The target was an NTP pyrophosphatase from Roseobacteraceae, of the kind that clears non-canonical NTPs.

Target sequence: MSELKELSDLSQQVSDLYAARFGIERDATWHLAKLTEELGELQAAYLKMAGQGRTTSCPADLRRAMEDEVADMFAQLLLFADWQEIDLKEALRRKWAPYLK

Starting binder sequence: SNEEKKEQLKKLERLAKIARNRFEALKKKYEAAGGKASSRGLQRFERVLRQQRAALTVLEQEDLGDEIIEELKKDIAATEAIVEEIKNQ

This is the structural model for those sequences.
Amino acid sequence: MSELKELSDLSQQVSDLYAARFGIERDATWHLAKLTEELGELQAAYLKMAGQGRTTSCPADLRRAMEDEVADMFAQLLLFADWQEIDLKEALRRKWAPYLK
Amino acid sequence: SNEEKKEQLKKLERLAKIARNRFEALKKKYEAAGGKASSRGLQRFERVLRQQRAALTVLEQEDLGDEIIEELKKDIAATEAIVEEIKNQ
């Protein structure tokens, strides 16, 4: 099982349990809203890490929080791709590989 | 609270019904194709199965809806049977 499939499967399993627990229908609006939300949280975490001195939080904690938001954004993209039945490897190779030449 | 659990049960019932409806639509297509499915068809059944199993997990964790749990177990068994049929092709 590829690393991408492993991470997609993990994301799907967690999201399925979350949706079941809170009674969420994950339609287009939910998916698009989650992508926007996670991007905003990533932006906020990065700016805090890059421009904020903290007396109670060490730089490693700020770094870890930013890393977590990158993971959240990535997971939401994997969920969207699964929902839309997108083969991410094929799509990326199709779009980007021609520029190697 | 009892009202929160009652509302959660109602939402889980809706999710289970949506999954059942999706399963039945996929099953109808599978039967019309003579018991054959593409890799994409298998993926769609597996997605329904994951959703059914997640709903069952939450229902059992919250000790909610014995009757729904038994119905969902039957739905899961039916979905598993088709997934296994396709994998053995």
């Amino acid at each position: 099982m590829s690393e991408l499939k492993e991470l997609s499967d993990l994301s799907q399993q967690v999201s399925d349990l979350y949706a079941a627990r809170f009674g969420i229908e994950r339609d287009a609006t939910w998916h698009l809203a989650k992508l926007t939300e996670e991007l905003g949280e990533l932006q906020a975490a990065y700016l805090k890490m890059a421009g904020q001195g903290r007396t109670t939080s060490c730089p490693a904690d700020l770094r870890r929080a930013m890393e977590d938001e990158v993971a959240d954004m990535f997971a939401q993209l994997l969920l969207f791709a699964d929902w839309q039945e997108i083969d991410l490897k094929e799509a990326l190779r199709r779009k980007w590989a021609p520029y190697l030449k | 609270s009892n009202e929160e659990k009652k509302e959660q049960l109602k939402k889980l019932e809706r999710l289970a019904k949506i999954a059942r409806n999706r399963f039945e639509a996929l099953k109808k297509k599978y039967e019309a194709a003579g018991g054959k499915a593409s890799s994409r068809g298998l993926q769609r059944f597996e997605r329904v199965l994951r959703q059914q199993r997640a709903a069952l997990t939450v229902l059992e964790q919250e000790d909610l809806g014995d009757e729904i749990i038994e119905e969902l177990k039957k739905d899961i068994a039916a979905t598993e049977a088709i997934v296994e049929e396709i994998k053995n092709q």

All structures and outcomes below were computed, and none has been tested by experiment.

The first step replaced E with L at position 7, in the binder's first helix, where the glutamate had no stable contact with the target. Predicted binding was essentially unchanged, and the starting design remained the parent, the best design so far and the basis for the next step. The leucine found no partner either. Binder R50 picked up some packing against target Q12, with no evident benefit.

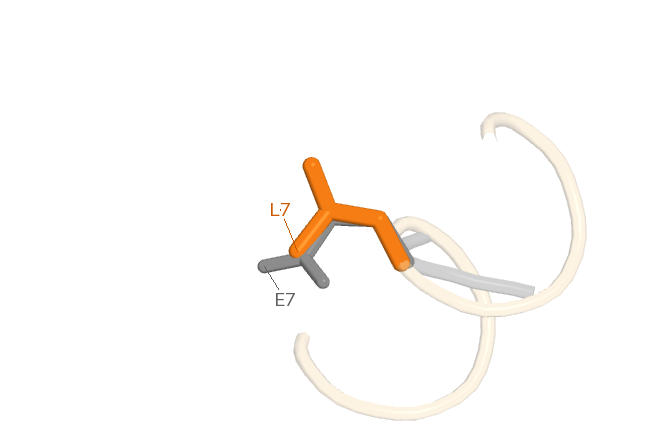
E to L at binder position 7, with the old side chain gray and the new one orange; target residues, blue in the close-ups, are too distant to appear here. In every panel, a dashed line is a polar contact in that particular model; some don't hold up in repeat predictions, and the text doesn't count them.

The second step made two replacements in the binder's second helix, R to L at position 47 and V to I at position 58. R47 had formed salt bridges with target D82 and E85 and a hydrogen bond to the D82 backbone, while V58 had rested against target A20 and R21. Predicted binding was much weaker, and the pair was discarded. The variant could not be placed reliably on the target. Leucine cannot pair with acidic groups, and isoleucine may have crowded position 58, but the two effects could not be separated.

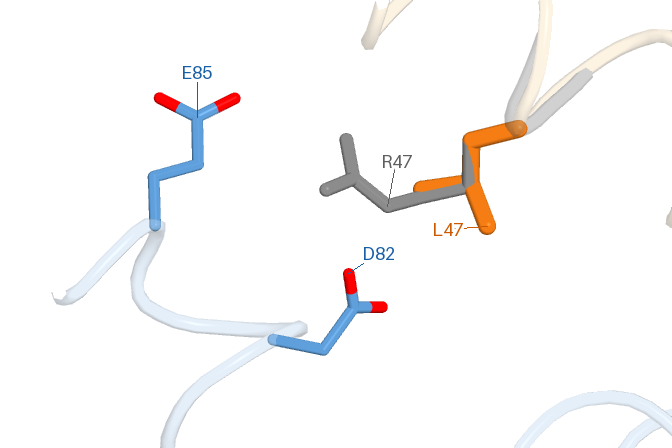
R to L at position 47, with the variant overlaid on the parent's pose near target D82 and E85.

Next came R to L at position 44 and E to I at position 62, also in the second helix. R44 had lain against target E85 and paired with its charge, and E62 had formed a salt bridge with target R21. Together the replacements were computed to be highly unfavorable, so the parent stayed. No dependable binding pose emerged. Both removed a charge complementary to the target, which was a plausible cause, though either could have dominated.

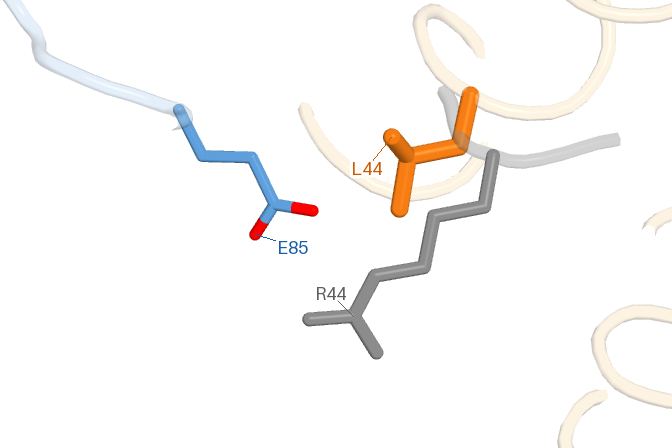
R to L at position 44, beside target E85.

The fourth step changed A to K at position 78, a site in the binder's third helix with no lasting target contact. This was expected to leave affinity about where it was, and it was not kept. The lysine engaged nothing on the target, so its charge presumably had little to act on. Binder R50 again settled against target Q12.

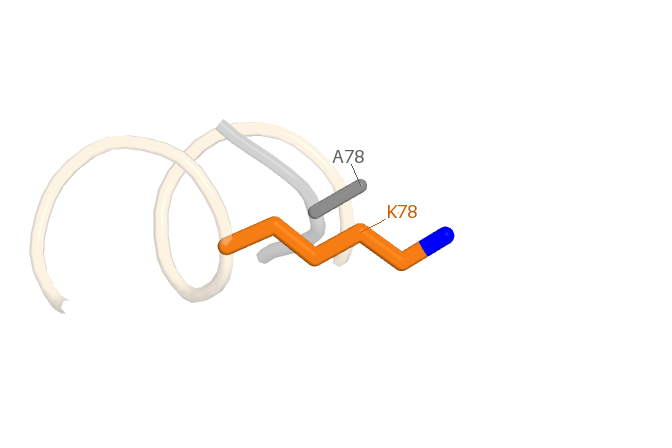
A to K at position 78, with no target residue near enough to draw.

The fifth step reversed a charge in the first helix, E to K at position 24. The glutamate had made no regular contact with the target. Predicted binding hardly moved, and the parent was retained. The lysine also stayed out of the interface. Elsewhere, binder R50 gained packing on target Q12 and binder K11 lost its contact with target G23, with no clear net effect.

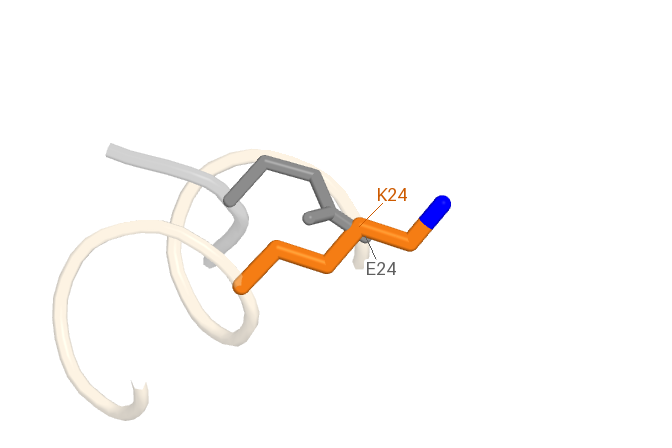
E to K at position 24, with no target residue within drawing range.

The sixth step combined R to V at position 44 with R to Y at position 50. R44 had been paired with target E85, while R50, farther along the second helix, had hydrogen-bonded to target Q12 and formed salt bridges with D16 and D82. The combination was expected to reduce affinity and was set aside. The variant's position on the target was too uncertain for contacts to be read. Removing positive charges from an acidic surface probably accounted for the loss, although neither replacement could be blamed individually.

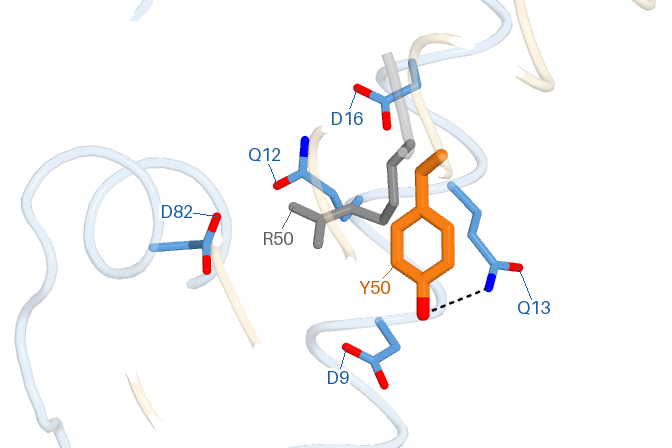
R to Y at position 50, among target D9, Q12, Q13, D16 and D82.

The seventh step introduced Q to R at position 43 and Q to E at position 51, both in the second helix. Q43 had only grazed target D82, and Q51 had lightly brushed target D16 and R26. Predicted binding was stronger, and this variant became the parent. R43 held no consistent contact, whereas E51 formed a salt bridge with target R26 despite lying near the like charge of D16. The bridge may have helped, as might the extra positive charge near the target's acidic residues, but the step did not distinguish between them.

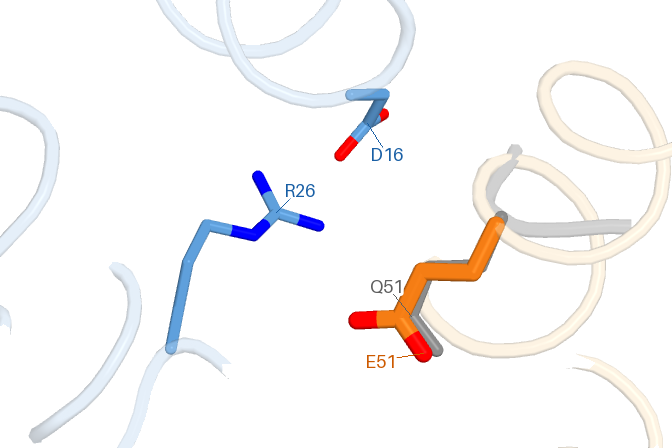
Q to E at position 51, with target D16 and R26.

The eighth step changed I to A at position 18, in the first helix, and R to P at position 44. In the new parent, I18 had leaned on target E25, and R44 still had its salt bridge to target E85. The pair was computed to be strongly unfavorable and was dropped. A18 made no stable contact, and P44 scarcely reached E85. Binder R14 also lost its salt bridge to E25 and binder R40 its packing on E85, while R43 gained a bridge to target D82. Proline lacks both arginine's charge and the backbone NH that a helix uses for hydrogen bonding, so it may have disturbed the whole region. The shortened side chain at position 18 could also have contributed.

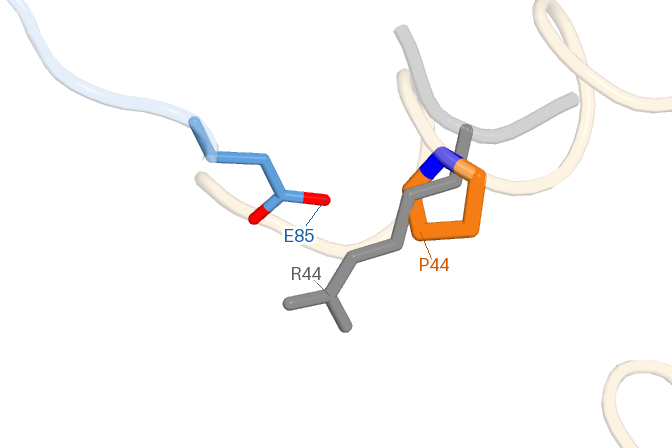
R to P at position 44, next to target E85.

The ninth step was A to Q at position 55, where the alanine in the second helix had made only glancing contact with target A20. The replacement was expected to enhance affinity and was carried into the new parent. Glutamine touched A20 just as lightly, so the contacts offered no explanation for the gain.

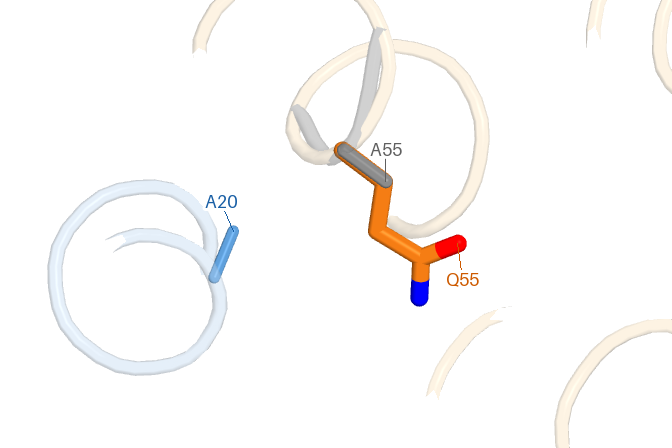
A to Q at position 55, near target A20.

The tenth step made a single replacement, R to M at position 44, at the arginine that had packed and paired with target E85. Predicted binding was weaker, and the arginine stayed. Methionine kept no regular hold on the target, and new packing between binder L15 and target I24 did not compensate. Because methionine is long and flexible but uncharged, the result suggested that this site needed the positive charge. That reading also fitted the losses in the paired steps that had put L, V or P here.

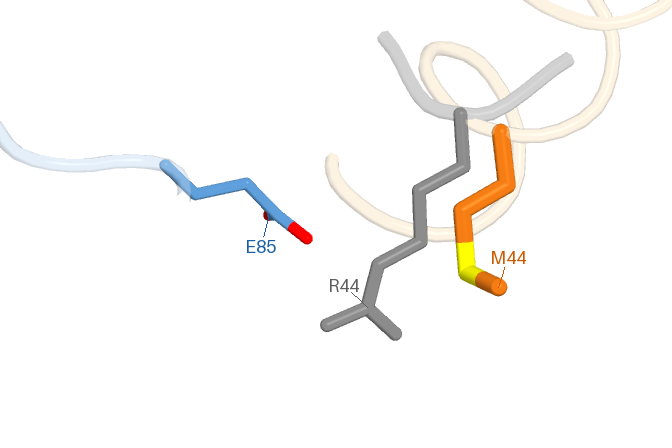
R to M at position 44, facing target E85.

The eleventh step replaced E with M at position 51. The glutamate had bridged to target R26 while sitting close to target D16. The change was computed to be roughly neutral, leaving the parent in place. Methionine made only faint contact with either residue. It gave up an attraction and a repulsion together, and these may have cancelled. The salt bridge at this position thus appeared dispensable.

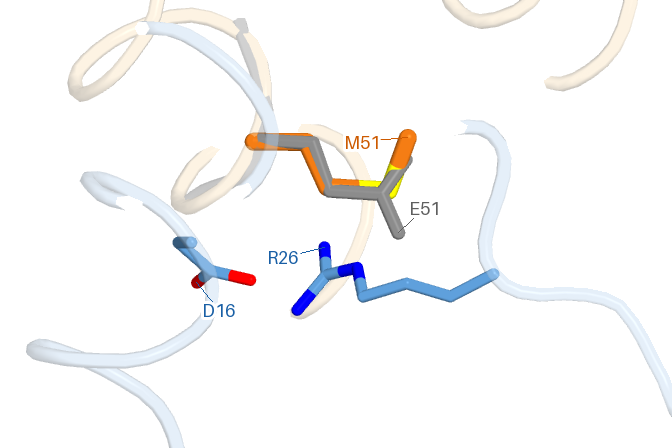
E to M at position 51, shown with target D16 and R26.

The twelfth step changed L to F at position 12, where the leucine in the first helix had been packed against target A20. This was computed to be unfavorable and was not adopted. Although larger, phenylalanine made only marginal contact with A20. Its flat, rigid ring probably suited the space less well than the branched leucine.

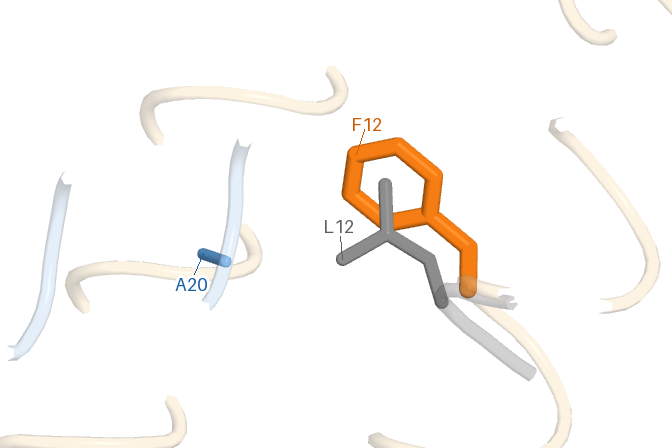
L to F at position 12, beside target A20.

The thirteenth step was L to A at position 59, a second-helix residue that had no persistent contact with the target. Predicted binding became stronger, and the variant took over as parent. Alanine did not engage the target either, so the contacts did not account for the result. An indirect effect on how the binder's helices sat together was one possibility.

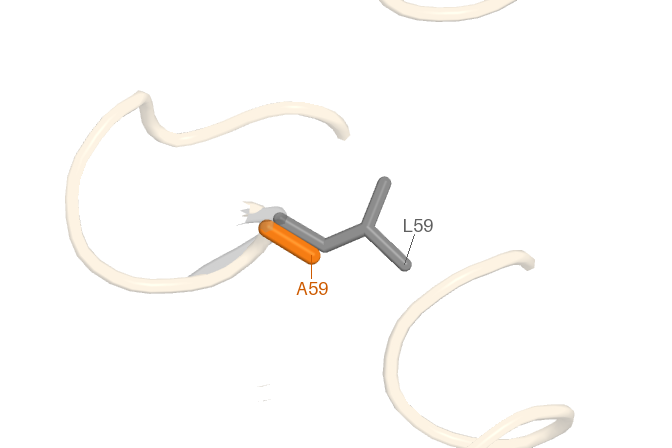
L to A at position 59, with no target residue close enough to show.

The fourteenth step changed E to H at position 51, where the glutamate still paired with target R26 near target D16. Little change in affinity was expected, and the parent was kept. Histidine hydrogen-bonded to R26, while binder R14 lost its salt bridge to target E25. With E, M and H performing alike, position 51 appeared tolerant of quite different chemistry.

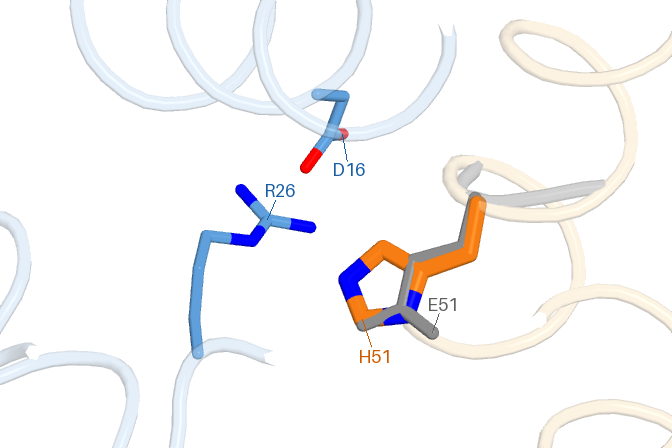
E to H at position 51, alongside target D16 and R26.

The fifteenth step replaced Q with E at position 61, in the second helix, where the glutamine had hydrogen-bonded to target R21. Predicted binding stayed about level, so the glutamine remained. Glutamate turned the contact into a salt bridge, and the bridge from binder R14 to target E25 was again lost. Since binder E62 already paired with R21, another negative charge may have added little.

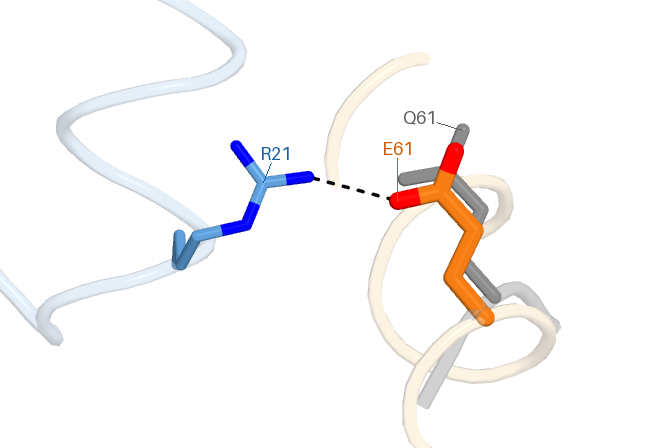
Q to E at position 61, next to target R21.

The sixteenth step changed V to Y at position 58, where the valine had nestled against target A20 and R21. The replacement was expected to reduce affinity sharply and was rejected. Tyrosine kept those contacts and added a hydrogen bond to the R21 backbone. However, binder Q8 lost its own bond to that backbone, L12 came away from A20, and Q61 lost its bond to R21. The bulky ring probably pushed these neighbors out of position, costing more than its new bond supplied.

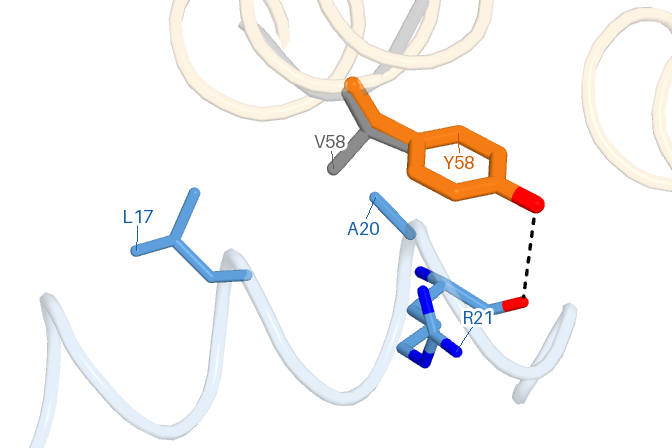
V to Y at position 58, with target L17, A20 and R21.

The best design overall was the parent from the thirteenth step. It carried Q to R at position 43, Q to E at position 51, A to Q at position 55 and L to A at position 59. Its predicted binding was much stronger than that of the starting design, and its interface was modelled with confidence.

Final binder sequence: SNEEKKEQLKKLERLAKIARNRFEALKKKYEAAGGKASSRGLRRFERVLREQRAQLTVAEQEDLGDEIIEELKKDIAATEAIVEEIKNQ

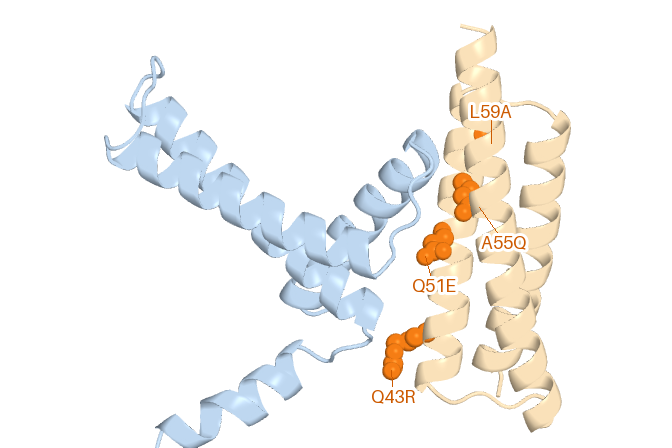
The final complex, with the target pale blue, the binder pale orange and the side chains that differ from the start shown as orange spheres.

Taken together, the predictions favored a binder whose second helix presented positive charges to the target's acidic residues: R40 and R44 to E85, R47 to D82, and R50 to D16 and D82. The evidence was clearest for R44, since R47 and R50 were changed only in pairs and R40 was never varied. Around target L17, A20 and R21, the modelled interface relied on small or medium side chains at binder L12, A54, T57 and V58. Target R21 also took polar partners in binder Q8, Q61 and E62, with either Q or E serving at position 61.

The predictions also favored Q at position 55 and A at position 59, for reasons the contacts did not reveal, and R43 with E51 as a pair, although position 51 was permissive. They argued against trading the interface arginines for uncharged residues and against aromatic rings at positions 12 and 58.